# Mutational analysis of a minibinder against a bacterial four-helix bundle copper-binding protein

The target is a bacterial four-helix bundle copper-binding protein.

Target sequence: MSHHSSPEMQACIANCLDCFAKCEMCIAHCIGEAGMEACLKACLDCATTCPACVTLMSYESPLHAKMCGVCADACAICATECEKFPDHDHCRLCAEACRKCEASCHAMSQGM

Starting binder sequence: DEEHREEVIAFLKALYDELVDLVKDLPGEIYKLGIEVAEVFFEALENAPDEESFELAAERGFAVLKLFKAEARRELYQKLEEAKEKKKKKKKKK

This is the structural model for those sequences.
Amino acid sequence: MSHHSSPEMQACIANCLDCFAKCEMCIAHCIGEAGMEACLKACLDCATTCPACVTLMSYESPLHAKMCGVCADACAICATECEKFPDHDHCRLCAEACRKCEASCHAMSQGM
Amino acid sequence: DEEHREEVIAFLKALYDELVDLVKDLPGEIYKLGIEVAEVFFEALENAPDEESFELAAERGFAVLKLFKAEARRELYQKLEEAKEKKKKKKKKK
Repeated sequence: MSHHSSPEMQACIANCLDCFAKCEMCIAHCIGEAGMEACLKACLDCATTCPACVTLMSYESPLHAKMCGVCADACAICATECEKFPDHDHCRLCAEACRKCEASCHAMSQGM
Repeated sequence: DEEHREEVIAFLKALYDELVDLVKDLPGEIYKLGIEVAEVFFEALENAPDEESFELAAERGFAVLKLFKAEARRELYQKLEEAKEKKKKKKKKK
């Protein structure tokens, strides 16, 4: 019994993993930093939804589309917050990953 | 509590060693990134200014190690299954 996800789903999983890693890197550098509370909160939300997307897509759960929709929204918010700190390398890299993840998760949520 | 902190760090290091071992033969930059992020959290644990920061860093470090270990195991299982199917096809040719 062989279960092969589509190339689109494989790409979305990769984007969610990359986004998760970049959000966690940003979290690690925001811990205890004054003025970064909104960015930290947005990264934590994104770091919650991205693994759920990976898991549900890997299990071929019919719930993956709804979760990806939530994740796309979290990624959009996270990208917006991180873009406020362009001089912080981790925030910039996180925002880039979040924009890419937002796009692939949005497509996945639409039945792509 | 220093003894509790040492136990948490030791637990996470054991998970880290497992992840490194799992991914040594797997292709992909994503696994290297997961290992790099885990390493940053070990720094965050050592430099945590208070208990709340330590607990958050420990929670996030565990989340990173847990997710990447699960994904690495899934990919290894897939590679092993693919190798078995190729051997079955070659045996049928003779």

All structures and mutation effects described here are computational predictions, not measurements.

## Round 1: R60H

R60H, in binder helix 3, is predicted to destabilize the complex severely. R60 forms a salt bridge with target E24 and lies against target L44, whereas the histidine variant cannot be placed reliably on the target. Histidine is shorter and mostly uncharged, so it probably cannot maintain the ion pair. The starting design remains the current lead.

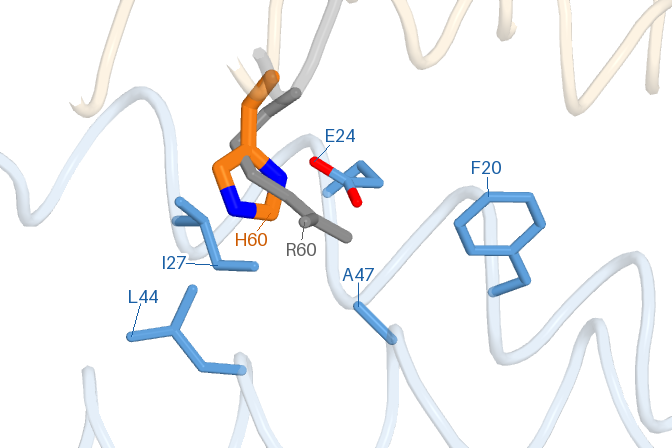
R60H with target F20, E24, I27, L44 and A47, showing the old side chain in gray, the new one in orange and target residues in blue. These views use one predicted model apiece and draw its polar contacts as dashes; the text counts only contacts that most of the models share.

## Round 2: A44V

With A44V in binder helix 2, computed binding goes up sharply. Alanine makes no consistent contact with the target, but valine reaches target A28 and I31. Its extra methyl groups likely fill a gap beside these nonpolar residues and extend the buried surface. The A44V variant becomes the current lead.

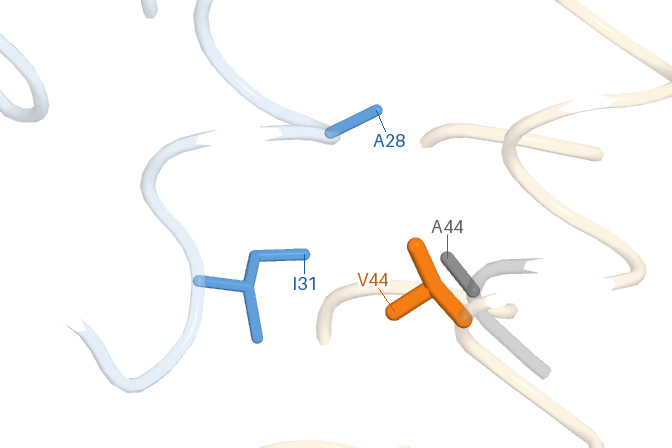
A44V with target A28 and I31.

## Round 3: F41Y

F41Y, in binder helix 2, leaves computed binding essentially unchanged. Phenylalanine rests against target E24, I27 and A28. Tyrosine loses the I27 contact but adds hydrogen bonds to E24 and to the backbone of E24 and A28. These bonds may only repay the cost of removing water from the hydroxyl group. The mutation is not kept.

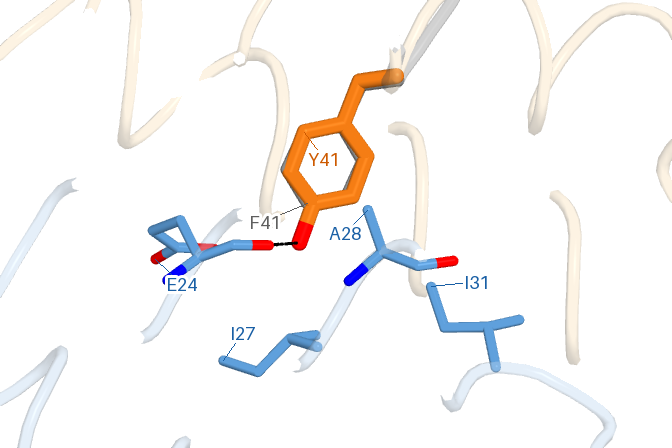
F41Y with target E24, I27, A28 and I31.

## Round 4: Y77K

Predicted stability of the complex holds steady with Y77K in binder helix 3. Neither tyrosine nor lysine maintains contact with the target, which probably explains why exchanging an aromatic ring for a positive charge matters so little. The current lead retains Y77.

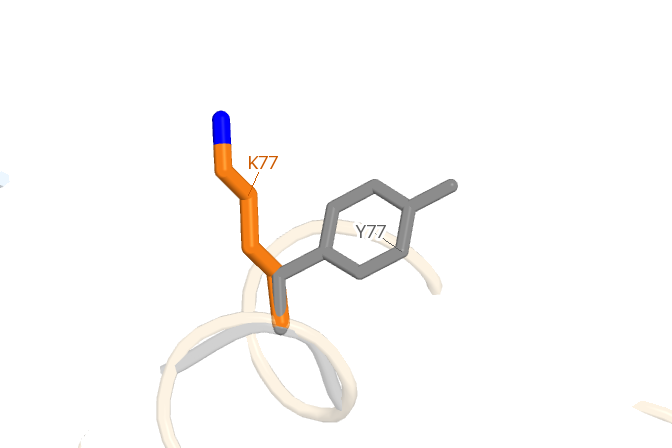
Y77K, with no target residue close enough to show.

## Round 5: L67T

L67T, in binder helix 3, is predicted to stabilize the complex. Leucine touches target L17, F20 and P51, while threonine keeps only F20 and P51. The smaller side chain may fit more comfortably against these two rings, but no new interaction appears, and the contacts alone do not explain the gain. L67T joins A44V in the current lead.

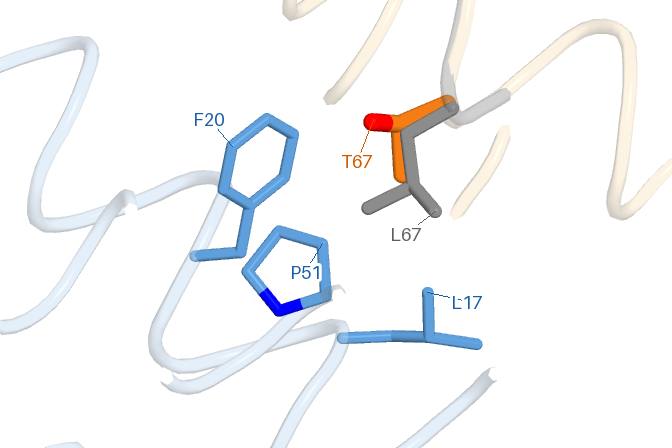
L67T with target L17, F20 and P51.

## Round 6: K13R

K13R, in binder helix 1, has no appreciable effect on computed binding. The mutation preserves the positive charge at a position where neither side chain steadily engages the target. It is not carried forward.

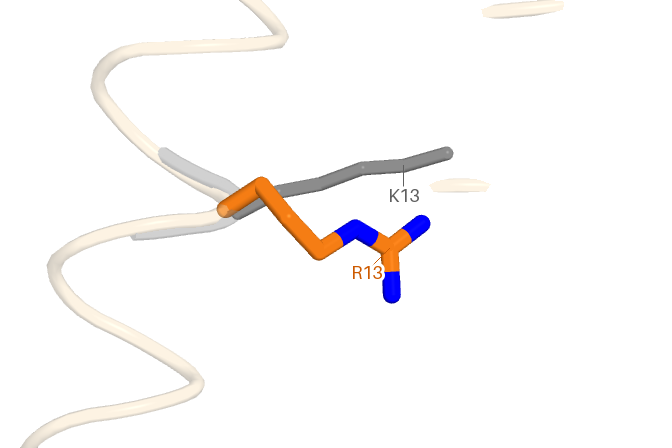
K13R, with no target residue near enough to draw.

## Round 7: V64K

Computed binding goes down steeply with V64K in binder helix 3. Valine sits against target F20 and E24, and the lysine variant has no dependable modelled arrangement on the target. Although lysine could in principle pair with E24, the result suggests that a long, charged side chain does not fit this site beside the aromatic ring. The current lead keeps V64.

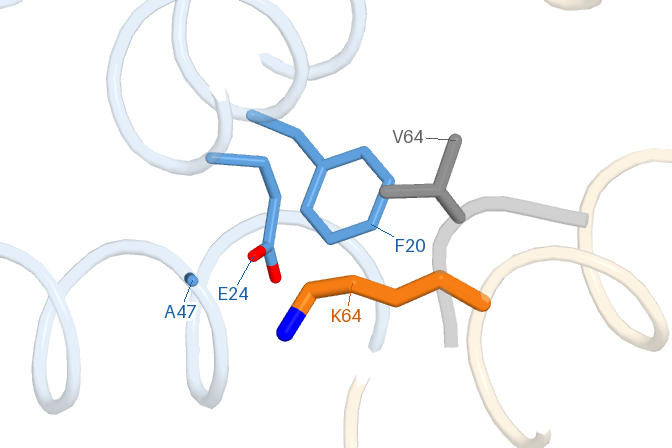
V64K laid onto the earlier design's pose, with target F20, E24 and A47.

## Round 8: S53D

S53D, in binder helix 3, is predicted to leave the complex about as stable as before. Serine only grazes target I31, and aspartate makes fuller contact with it, but binder V64 loses its contact with target F20. The changes may offset each other, and a carboxylate has little to gain from a nonpolar neighbor. S53 stays.

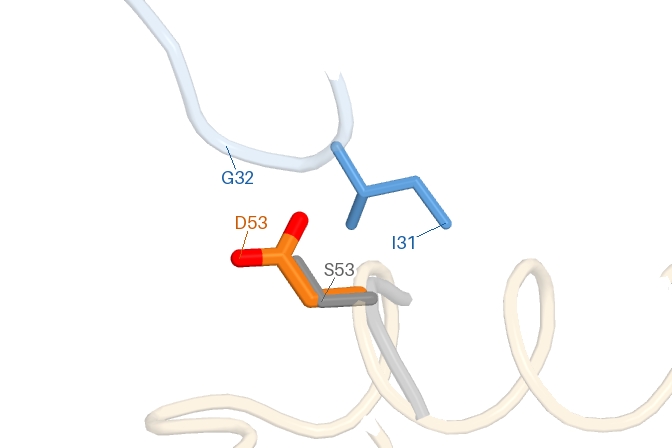
S53D with target I31 and G32.

## Round 9: V40N

Computed binding stays level with V40N in binder helix 2. Asparagine preserves valine's contact with target M25 and adds a hydrogen bond to target H29. That bond may be worth little more than the bonds to water it replaces. The current lead is unchanged.

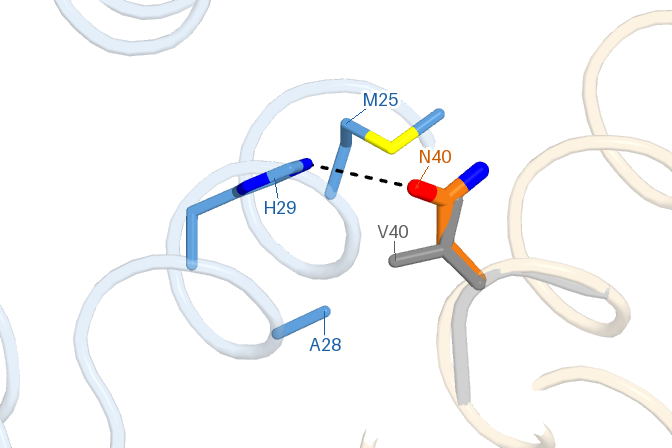
V40N with target M25, A28 and H29.

## Round 10: V40Y

V40Y, at the same binder position, is neutral for predicted binding. Where valine touches only target M25, tyrosine spans M25, A28 and H29 and hydrogen-bonds to H29. The broader contact brings no evident benefit, suggesting a site that has room for a large side chain but does not need one. The mutation is set aside.

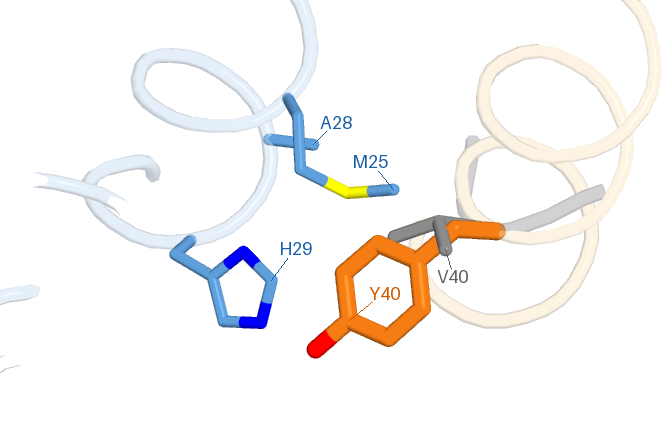
V40Y with target M25, A28 and H29.

## Round 11: F41Y

F41Y, now made in a binder that carries L67T, again leaves computed binding about the same. Tyrosine gives up phenylalanine's contact with target I27, stays against E24 and A28, and forms the hydrogen bonds seen in round 3. The trade appears even in both backgrounds, and F41 is retained.

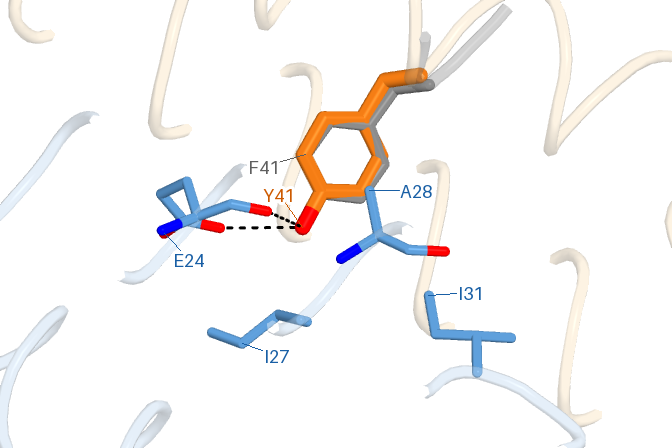
F41Y with target E24, I27, A28 and I31.

## Round 12: L33W

L33W, in binder helix 2, is predicted to destabilize the complex. Leucine lies against target A21 and K22, but tryptophan touches only K22, and nearby binder V37 also loses contact with target A21. The small alanine allows the helices to approach closely, and the bulky indole plausibly disrupts that fit. The current lead keeps L33.

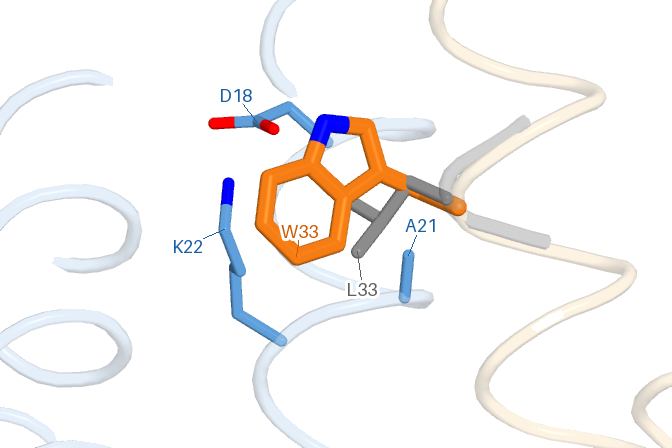
L33W with target D18, A21 and K22.

## Round 13: E71N

E71N, in binder helix 3, makes no clear difference to computed binding. Both glutamate and asparagine lean against target L17. Since that partner is nonpolar, the contact probably does not depend on the negative charge. The mutation is not adopted.

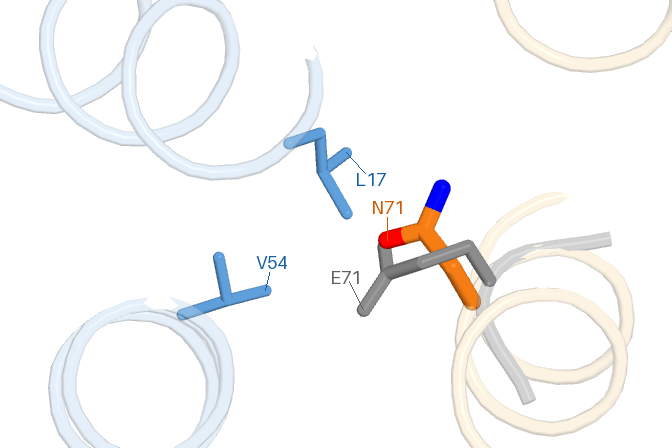
E71N with target L17 and V54.

## Round 14: A57L

The complex is predicted to be about equally stable with A57L in binder helix 3. Alanine only brushes target I31, whereas leucine settles against it as binder V44 loses its own I31 contact. Leucine thus seems to take over an existing interaction without adding to the interface. A57 stays.

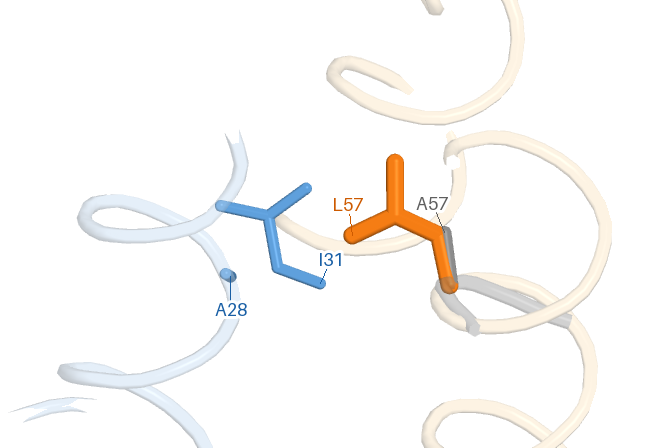
A57L with target A28 and I31.

## Round 15: V40L

V40L, in binder helix 2, does not appreciably shift computed binding. Leucine extends valine's contact with target M25 to A28 and H29, while binder E36 loses contact with M25. Asparagine, tyrosine and leucine all perform like valine here, which points to a permissive position. The current lead retains V40.

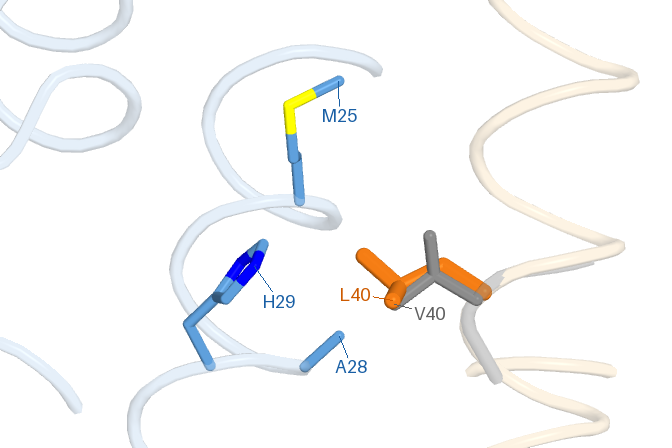
V40L with target M25, A28 and H29.

## Round 16: D21E

Predicted binding is largely unaffected by D21E in binder helix 1. The acidic side chain grows by a methylene group, but neither version has a persistent target contact. The mutation is dropped.

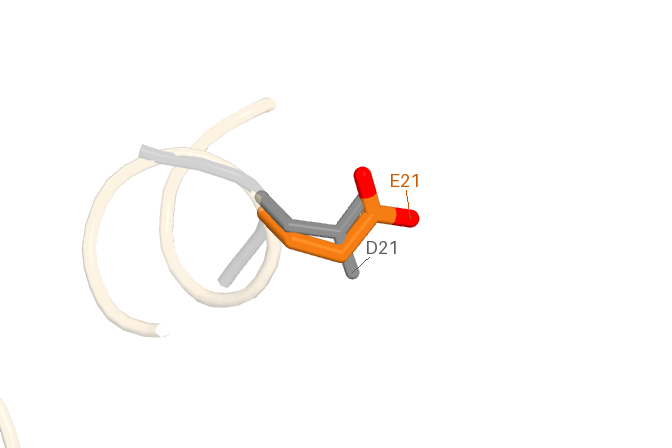
D21E, with no target residue close enough to show.

## Round 17: E36L

With E36L in binder helix 2, computed binding remains about where it was. Leucine touches target M25, as glutamate does. A nonpolar residue might seem a better partner for methionine, but glutamate's methylene groups may already supply what this contact offers. E36 is kept.

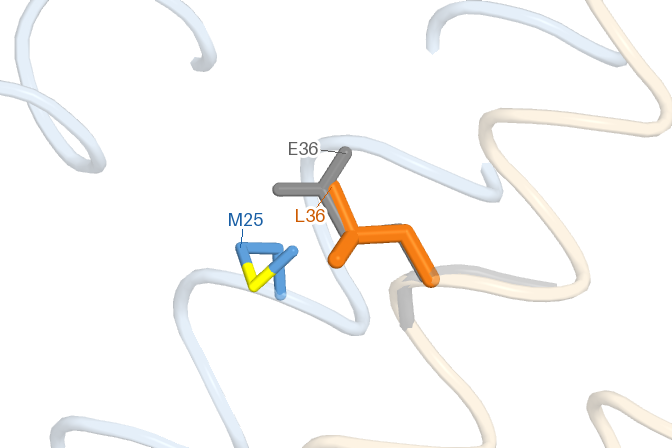
E36L with target M25.

## Round 18: F68E

Computed binding goes down with F68E in binder helix 3. Phenylalanine fits against target F20 and A21, which glutamate scarcely reaches, and binder I30 also loses contact with target D18. The likely cause is the loss of aromatic packing, together with a charge placed beside a nonpolar patch. The current lead retains F68.

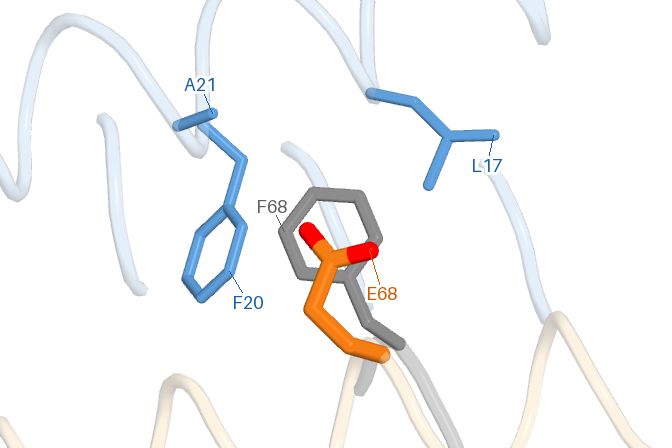
F68E with target L17, F20 and A21.

## Round 19: S53A

S53A, in binder helix 3, is predicted neither to stabilize nor to destabilize the complex noticeably. Alanine, like serine, makes only glancing contact with target I31. A hydrogen bond appears elsewhere, between binder Q78 and target H3, without evident benefit. Together with S53D, this suggests that the serine hydroxyl contributes little. The mutation is not kept.

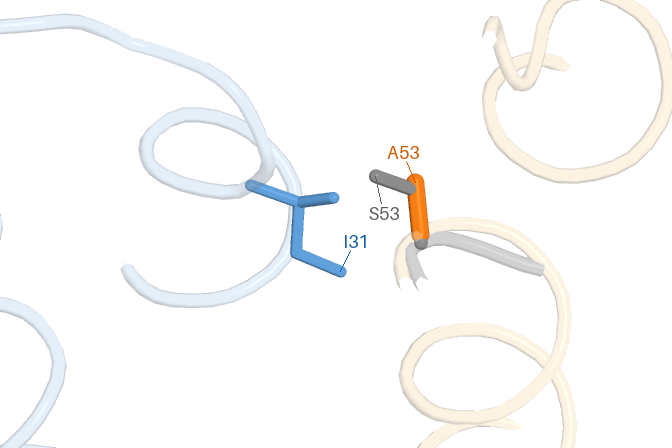
S53A with target I31.

## Final design: A44V and L67T

The best design overall carries A44V and L67T. Its computed binding is far stronger than that of the starting design, and its interface is modelled with confidence.

Final binder sequence: DEEHREEVIAFLKALYDELVDLVKDLPGEIYKLGIEVAEVFFEVLENAPDEESFELAAERGFAVLKTFKAEARRELYQKLEEAKEKKKKKKKKK

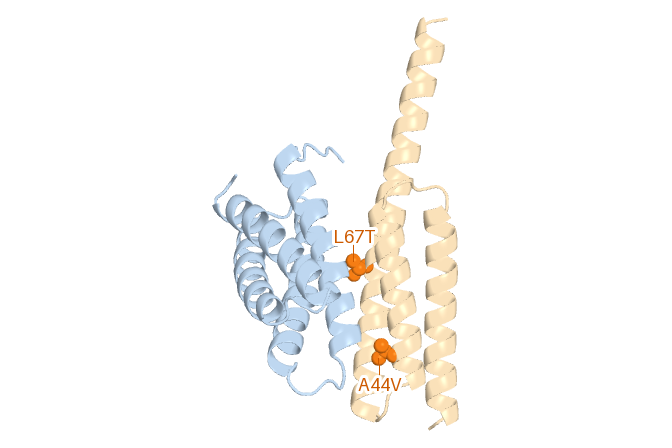
The final complex, with the target in pale blue, the binder in pale orange and the side chains changed by A44V and L67T as orange spheres.

## What the predictions favor

The predictions favor a closely fitted, mostly nonpolar face on binder helices 2 and 3, covering the target surface from L17 to I31 and pairing a positive charge with target E24. Binder positions 33, 60, 64 and 68 appear to carry this interface, although each is probed with only one substitution. The preferred residues are arginine at 60 for the salt bridge, a compact nonpolar valine at 64 beside target F20, an aromatic ring at 68 against target F20 and A21, and a medium-sized leucine at 33 against target A21 and K22.

The predicted gains come from small, branched side chains. Valine at binder position 44 reaches target A28 and I31, and threonine at binder position 67 is preferred to leucine beside target F20 and P51. Binder position 41 accepts either phenylalanine or tyrosine, and positions 36, 40, 53, 57 and 71 tolerate the substitutions tried. Added hydrogen bonds and mutations away from the interface bring no computed gain.

On the binder, the predictions argue against weakening the salt bridge at position 60, placing a charge against the target's F20 patch from position 64 or 68, and crowding target A21 with a bulky ring at position 33.